Engineer: An isoleucine near the end of our target, a DUF6488 family protein from Cellvibrio, offers a greasy patch to a nanobody. Both chains are numbered sequentially.

Target: MKNPIFALLFGLLSGVTSVIAHEGHDHSYITETSAVDVAKNYSIQLTSTKGEFEVDSLPESWREVSTKNAKLHENGDGYYIVAVENAKEQKTLYVLMTSNGDVYGANFTGEFAILKR

Starting nanobody: QVQLVESGGGLVQPGGSLRLSCAASGSDFRVLRMGWYRQAPGEQRESVASMNYYGKAKYADSVKGRFTISRDNAKNTVALQMNSLKPEDTAVYYCHATVLEPHGSSDYWGQGTQVTVSS

Here is the predicted structure of the unmutated complex.
């Protein structure tokens, strides 16, 4: 199903008309390969844009990471965690995203309090 | 399904204070971000303040230093302390939340509460 029934339009256009569907009805789970790409791109983004979670920024060496440096760490119920390794920094960034690919957590431990009961 | 219920709006004189409150309720959800938007007549809805799960707040430039957002993650509530209110703060204030549900993230809105700053 390609039509996310107007709910997403609401978020894009201020002063939006009625919302016909509140939930994302077409929950297209991204593939594990796509999740890996999302996390890799997020790690590169942190070299130039301040992060919103536990990691504010990353050194420039992270611009050199590729999908070969990233692997799925956990495929959970409604989420993925991807590990992005940077050998130069000797660090692994763990990126938490929804099954739709929306990043909502990142840290260097791979443990996310928001996932705990 | 998640429901957001706002309270605390009203009429206040310039320079006065109000505190808005919002509670998220439902089953099988976790709040990723909660906050407040406002919409004045003839204007587009604008973000006022938000706080993510980790306690990081963001504020519109027009309210910095006057408004303070706070969250209680255990109760899934958010509050907006509004001090030094000005006539231009007059608007309907909407609670907004981005939540995690079993099928992914979703955005929810409250019904809105009127804030009127008038002498």
């Amino acid at each position: 199903m390609k039509n996310p029934i107007f709910a997403l339009l609401f978020g894009l256009l201020s002063g939006v008309t009625s919302v016909i569907a509140h939930e994302g009805h077409d929950h297209s789970y991204i593939t594990e390969t796509s999740a890996v790409d999302v996390a890799k791109n997020y790690s590169i983004q942190l070299t130039s844009t301040k992060g919103e979670f536990e990691v504010d920024s990353l050194p420039e060496s992270w611009r050199e990471v590729s999908t070969k440096n990233a692997k799925l760490h956990e495929n959970g119920d409604g989420y993925y965690i991807v590990a992005v390794e940077n050998a130069k920094e000797q660090k692994t960034l763990y990126v938490l995203m929804t099954s739709n690919g929306d990043v909502y957590g990142a840290n260097f431990t791979g443990e996310f309090a928001i996932l705990k009961r | 399904q998640v429901q957001l219920v706002e309270s605390g709006g009203g009429l206040v004189q310039p320079g006065g204070s109000l505190r808005l409150s919002c509670a998220a309720s439902g089953s099988d959800f976790r709040v990723l971000r909660m906050g407040w938007y406002r919409q004045a007549p003839g204007e587009q809805r604008e973000s006022v303040a938000s706080m993510n799960y980790y306690g990081k707040a963001k504020y519109a430039d027009s309210v910095k230093g006057r408004f303070t957002i706070s969250r209680d993650n255990a109760k899934n509530t958010v509050a907006l302390q509004m001090n030094s209110l000005k006539p231009e703060d007059t608007a309907v204030y909407y609670c907004h939340a981005t939540v995690l549900e079993p099928h992914g993230s979703s955005d929810y809105w409250g019904q809105g509460t009127q804030v009127t700053v008038s002498s």

Where does it sit?

Analyst: Binder R30, L32 and Y53 surround that isoleucine, target I114. Binder Y54 lies against target F53 and E54, and binder K58 pairs with target E52. All structures and binding effects here, however plausible, are computed rather than measured. Each round changes the reference, our best binder so far.

Engineer: What does Y54F+S106N do to binding?

Analyst: It is predicted to weaken. Binder position 54 loses its hydroxyl beside target E54, while S106 has no steady partner to lose. The variant cannot be placed reliably, so the cause stays open.

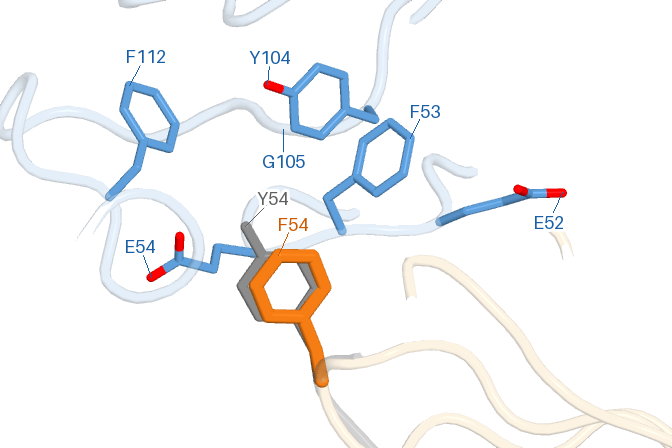
Y54F near target F53 and E54, overlaid on the earlier pose, with the old side chain gray, the new orange and target residues blue. These views use one predicted model apiece and draw its polar contacts as dashes; only those that persist from model to model count as bonds in the text.

Engineer: Does R30Y+Y53M send binding up, down or nowhere?

Analyst: Down, in the prediction. In the reference, R30 hydrogen-bonds to the backbone of target I114 and K116, and Y53 covers I114. Tyrosine may not reproduce arginine's bonds, but the new pose is uncertain.

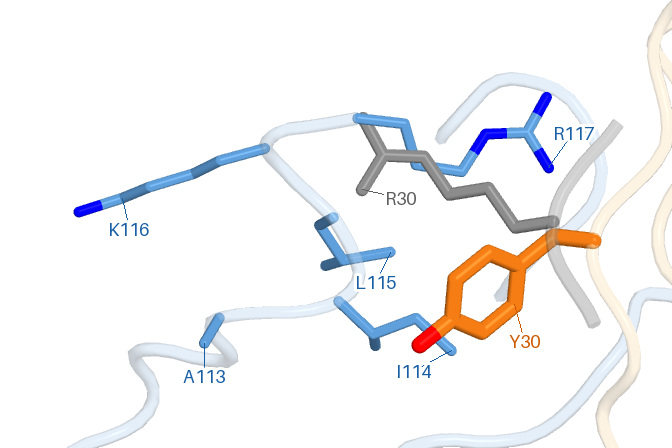
R30Y beside target A113 through R117.

Engineer: Is Y54N+K56W a gain, a loss or neutral?

Analyst: A predicted loss. Asparagine removes the ring lying on target F53, and tryptophan adds bulk where K56 only grazes target G51 and E52. Either could matter; no dependable pose emerges.

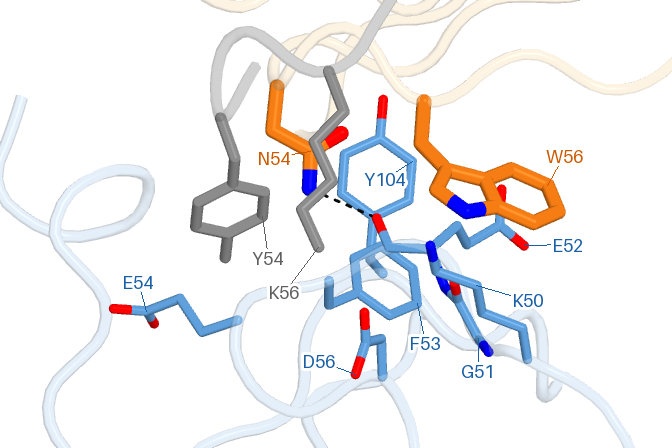
Y54N+K56W near target G51 through E54.

Engineer: Is Y54L+S106E harmful or helpful?

Analyst: Helpful, as modelled, and it becomes the reference. In a shifted pose, leucine keeps the hydrophobic contact with target F53 but loses E54, while binder E106 gains a hydrogen bond to target H27. That bond may offset the lost contact.

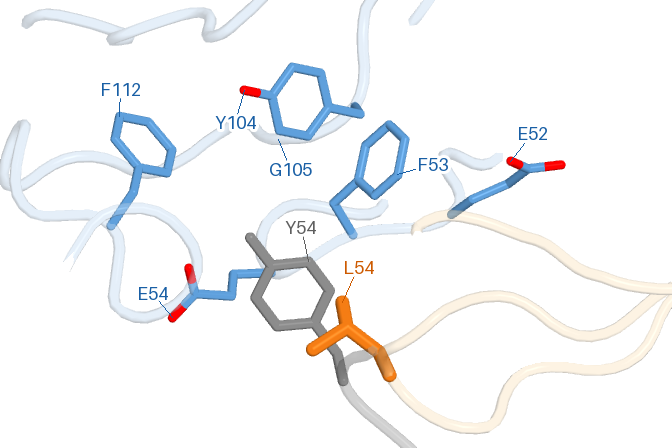
Y54L near target F53 and E54.

Engineer: What follows from R33E+P102S?

Analyst: Much weaker predicted binding. The changes reverse a charge in CDR1 and free the backbone in CDR3. Neither original residue steadily touches the target and the variant's placement is unclear, so contacts don't explain it.

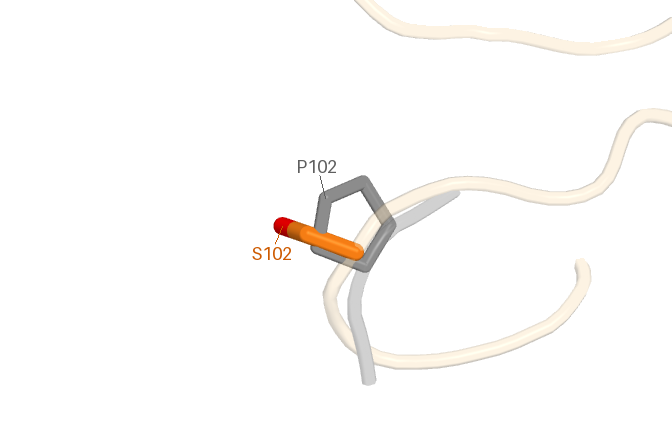
P102S overlaid on the earlier pose, with no target residue close enough to draw.

Engineer: Which way does R30I+R33E go?

Analyst: Far down, by the prediction, with no trustworthy pose. Isoleucine removes a positive charge near target R117, but its side chain cannot make R30's hydrogen bonds to the target backbone.

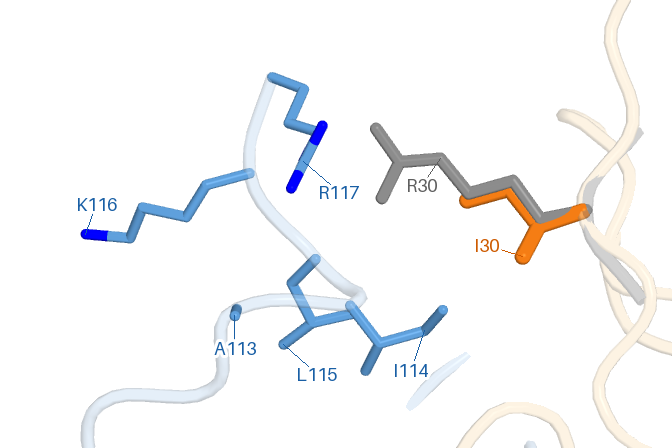
R30I overlaid on the earlier pose, beside target I114, K116 and R117.

Engineer: How would you label R30I+P102S?

Analyst: A large predicted loss, again without a settled pose. The same arginine bonds are forfeited, but every pairing of these three changes fails, so none takes the blame alone.

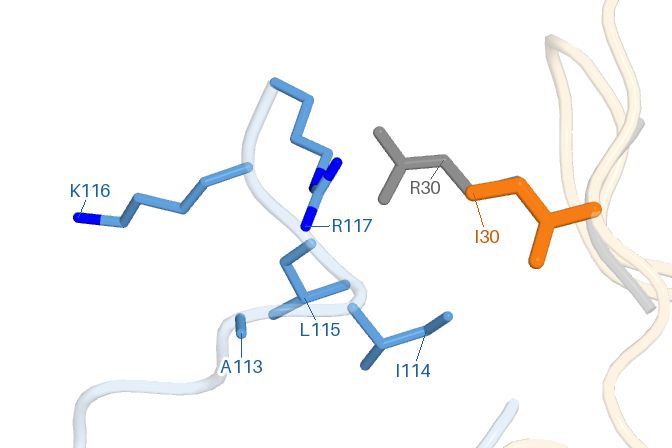
R30I overlaid on the earlier pose, near target A113 through R117.

Engineer: Does R33E+L54Y+P102S help or harm?

Analyst: It is predicted to help, and becomes the reference, keeping E106. The pose shifts: binder Y54 lies against target F53 and E54 and hydrogen-bonds to the latter. Binder S102 bonds through its backbone to target Y29 and G78, while E33 finds no steady partner. Binder R30 moves its backbone bonding to target L115, and Y53 reaches target A113.

Only L54Y separates this from the failed R33E+P102S, so tyrosine makes the difference in this background, perhaps by supplying both a ring and a hydrogen bond.

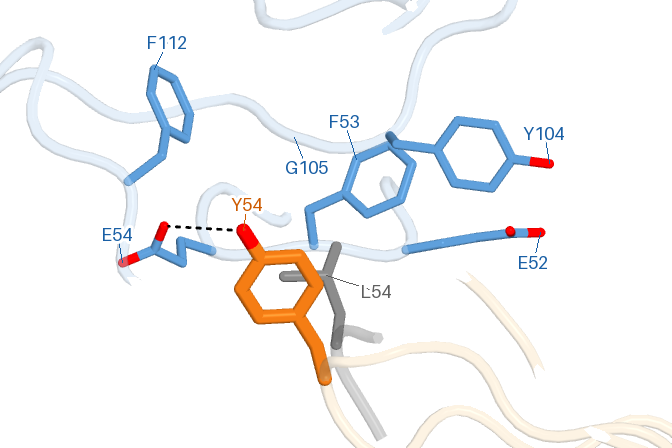
L54Y by target F53 and E54, with the old binder overlaid on the new pose.

Engineer: What consequence does D28E+S105H have?

Analyst: Predicted binding becomes much weaker. Glutamate keeps the charge, yet loses D28's salt bridge to target R117. Binder H105 still touches target T98 and hydrogen-bonds to N100, but serine's additional backbone bond is gone. Both longer side chains may fit poorly.

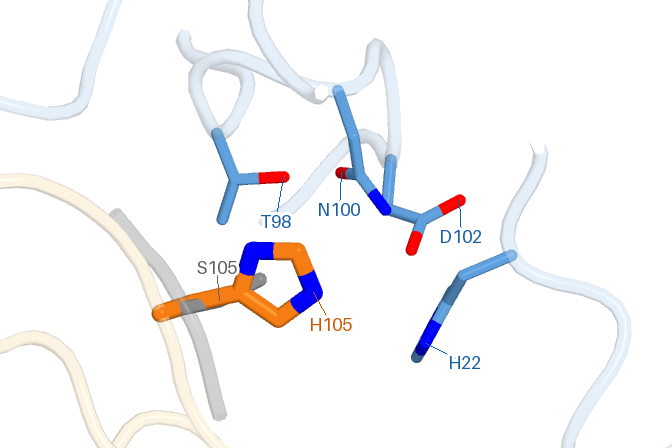
S105H near target T98 and N100, with the old binder overlaid on the new pose.

Engineer: Up, down or flat for T98V+L100F+D107T?

Analyst: Sharply down, as computed. Binder V98 settles against target Y104, F100 keeps target Y79 but trades G78 for L115, and T107 loses a faint touch on target N3. Binder S105 loses a bond to target N100, so the added hydrophobic contact may come by displacing CDR3.

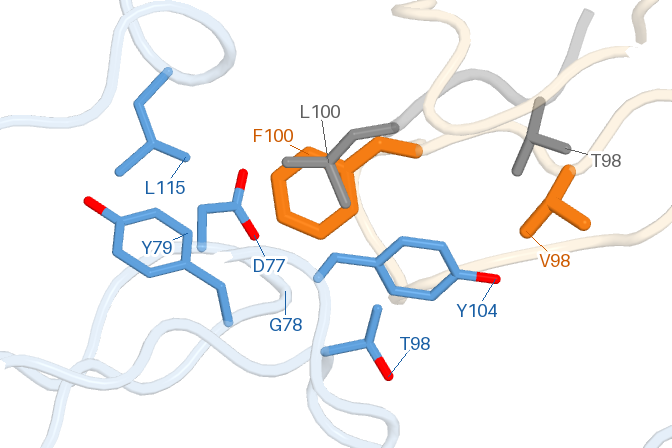
L100F+T98V near target G78, Y79, Y104 and L115.

Engineer: Gain, loss or neutral for V31L+L32F?

Analyst: A large computed loss. Binder position 31 still only brushes target I114. F32 adds target T98 to leucine's contacts with Y104 and I114, but the pose moves, costing binder R30 and S105 hydrogen bonds. The ring may be too bulky.

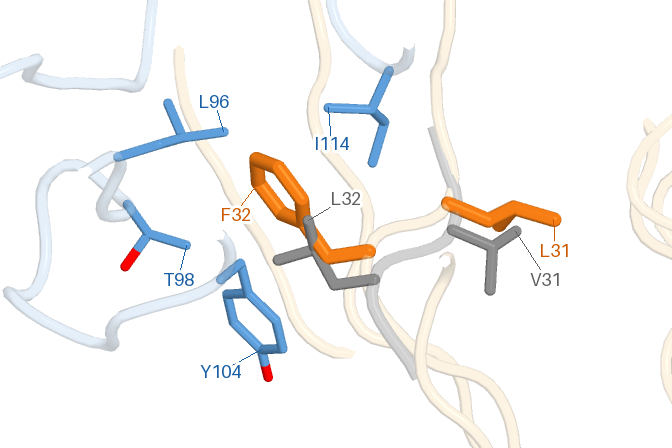
L32F+V31L near target T98, Y104 and I114.

Engineer: Is L100N+D107E helpful or harmful?

Analyst: Very harmful, in the model. Binder L100 rests on target G78 and Y79, which plausibly suit leucine better than a polar amide, while D107 is peripheral. The variant's pose is too uncertain to confirm that.

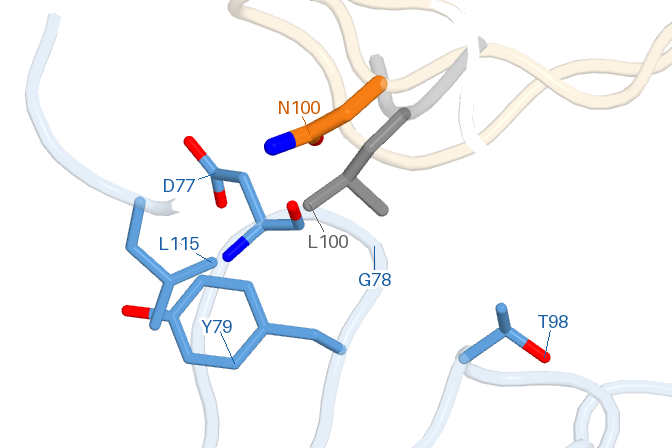
L100N near target G78 and Y79.

Engineer: How does R30P+Y53L affect binding?

Analyst: It is expected to weaken greatly, and no reliable pose appears. Proline constrains CDR1 and cannot replace R30's bond to target L115, while leucine removes the ring covering target A113 and I114.

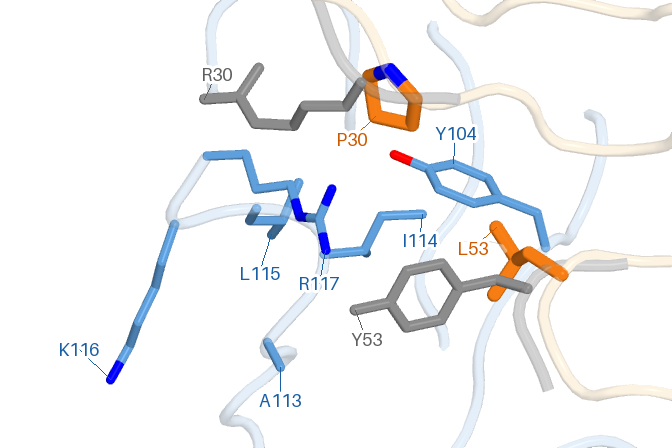
R30P+Y53L beside target A113 through R117.

Engineer: Which direction for Y54Q+D107N?

Analyst: Down, as predicted. Glutamine only skims target F53 and E54, losing tyrosine's hydrogen bond, and binder N52 lets go of target E52's backbone. N107 has no steady contact. Polarity alone seems a poor substitute for the ring.

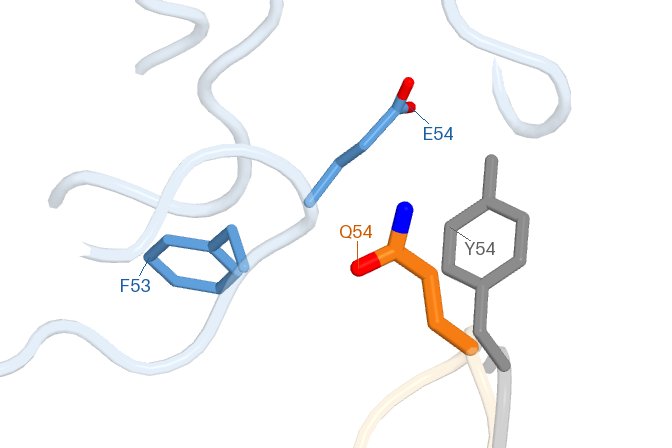
Y54Q by target F53 and E54, with the old binder overlaid on the new pose.

Engineer: What label does Y53F+H103I+E106S get?

Analyst: A large predicted loss. The nanobody docks differently, with its F53 leaving target A113 to contact L96, T98 and Y104 as well as I114. Binder I103 loses histidine's light contacts, and position 106 has no steady partner before or after. Tyrosine's hydroxyl may help set the orientation, but it isn't tested alone.

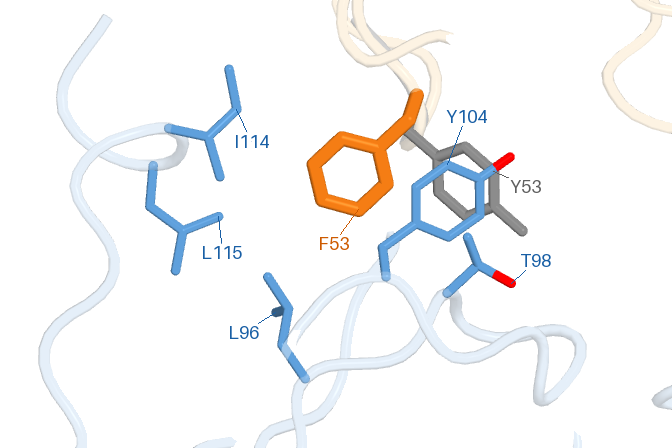
Y53F among target L96, T98, Y104 and I114, with the old binder overlaid on the new pose.

Engineer: Does R30G+V31T harm or help the complex?

Analyst: The model finds it very harmful. Glycine bonds backbone to backbone with target I114 but gives up arginine's contacts with L115 and R117; T31 remains marginal. Binder Y54 and S105 also lose hydrogen bonds, suggesting a disturbance across the interface.

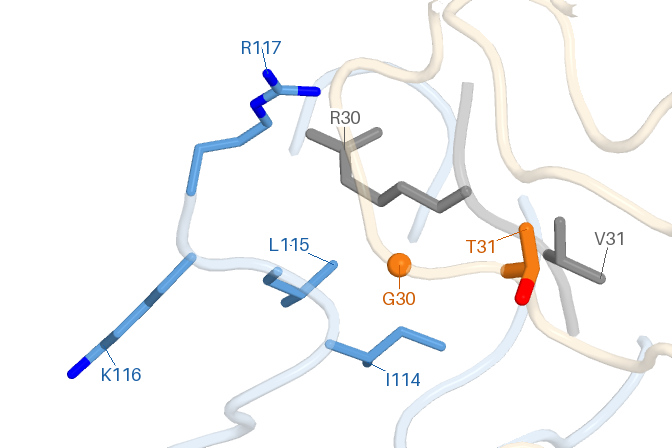
R30G+V31T beside target I114 through R117.

Engineer: What happens with N52D+Y54F+K58R?

Analyst: Much weaker binding is predicted, with the pose unresolved. Aspartate puts a negative charge where binder N52 bonds to acidic target E52's backbone. Phenylalanine cannot keep the bond to target E54, and arginine may alter K58's salt bridge.

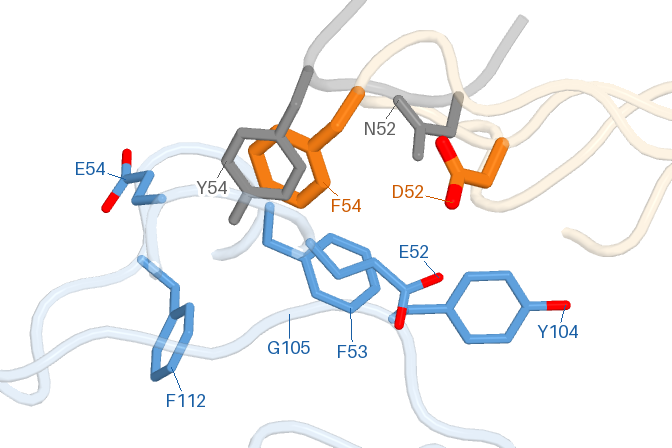
Y54F+N52D near target E52, F53 and E54.

Engineer: Is F29L+S105G up, down or flat?

Analyst: Up, in the prediction, making it the reference. Binder position 29 has no steady contact either way. G105 keeps the backbone bond to target N100 while shedding serine's other contacts, and binder R30 loses its bond to target L115. Those losses don't explain a gain; glycine may let CDR3 settle more comfortably.

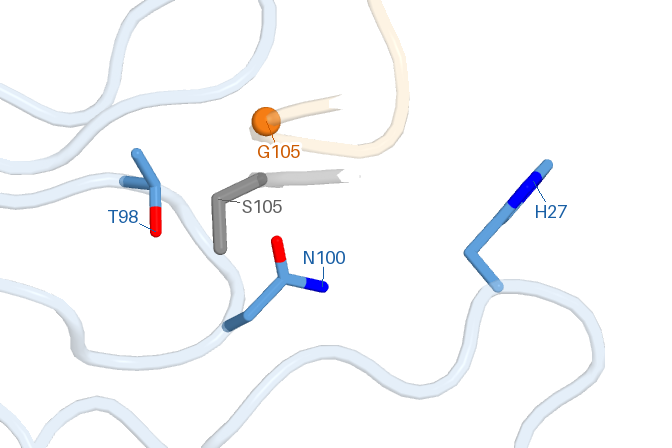
S105G near target T98 and N100.

Engineer: Which design comes out best overall?

Analyst: That one, carrying F29L+R33E+P102S+S105G+S106E. It is predicted to bind far better than the start, with a confidently modelled interface.

Final nanobody: QVQLVESGGGLVQPGGSLRLSCAASGSDLRVLEMGWYRQAPGEQRESVASMNYYGKAKYADSVKGRFTISRDNAKNTVALQMNSLKPEDTAVYYCHATVLESHGGEDYWGQGTQVTVSS

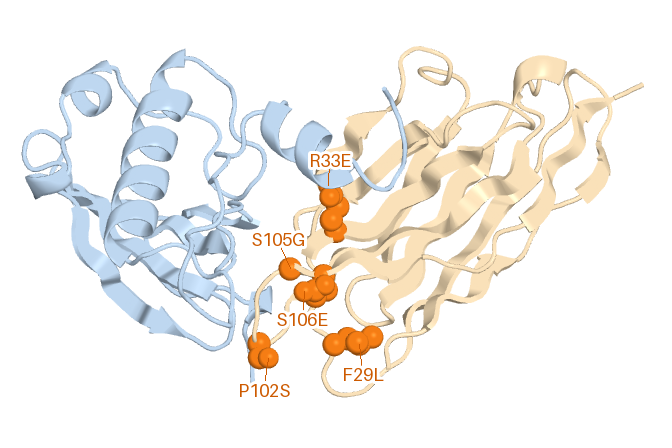
The final complex, target pale blue and binder pale orange, with side chains that differ from the start as orange spheres.

Engineer: So what does this target want?

Analyst: The predictions favor moderate hydrophobic contact: binder L32 on target Y104 and I114, Y53 on target A113 and I114, and L100 on target G78, Y79 and T98. Binder R30 ends up along target L115, bonding to D77's backbone; every variant replacing it fares worse.

At the acidic loop, they favor binder Y54 against target F53 and E54, though leucine works in one background, with neutral N52 and positive K58 facing target E52. In CDR3, they favor small residues: S102, G104 and G105 bond through their backbones to target Y29 and G78, S99, and N100, respectively.

They disfavor phenylalanine at binder positions 32, 53, 54 and 100, amides at 54 and 100, and histidine at 105. Those changes all come with others, so these cautions remain inferences.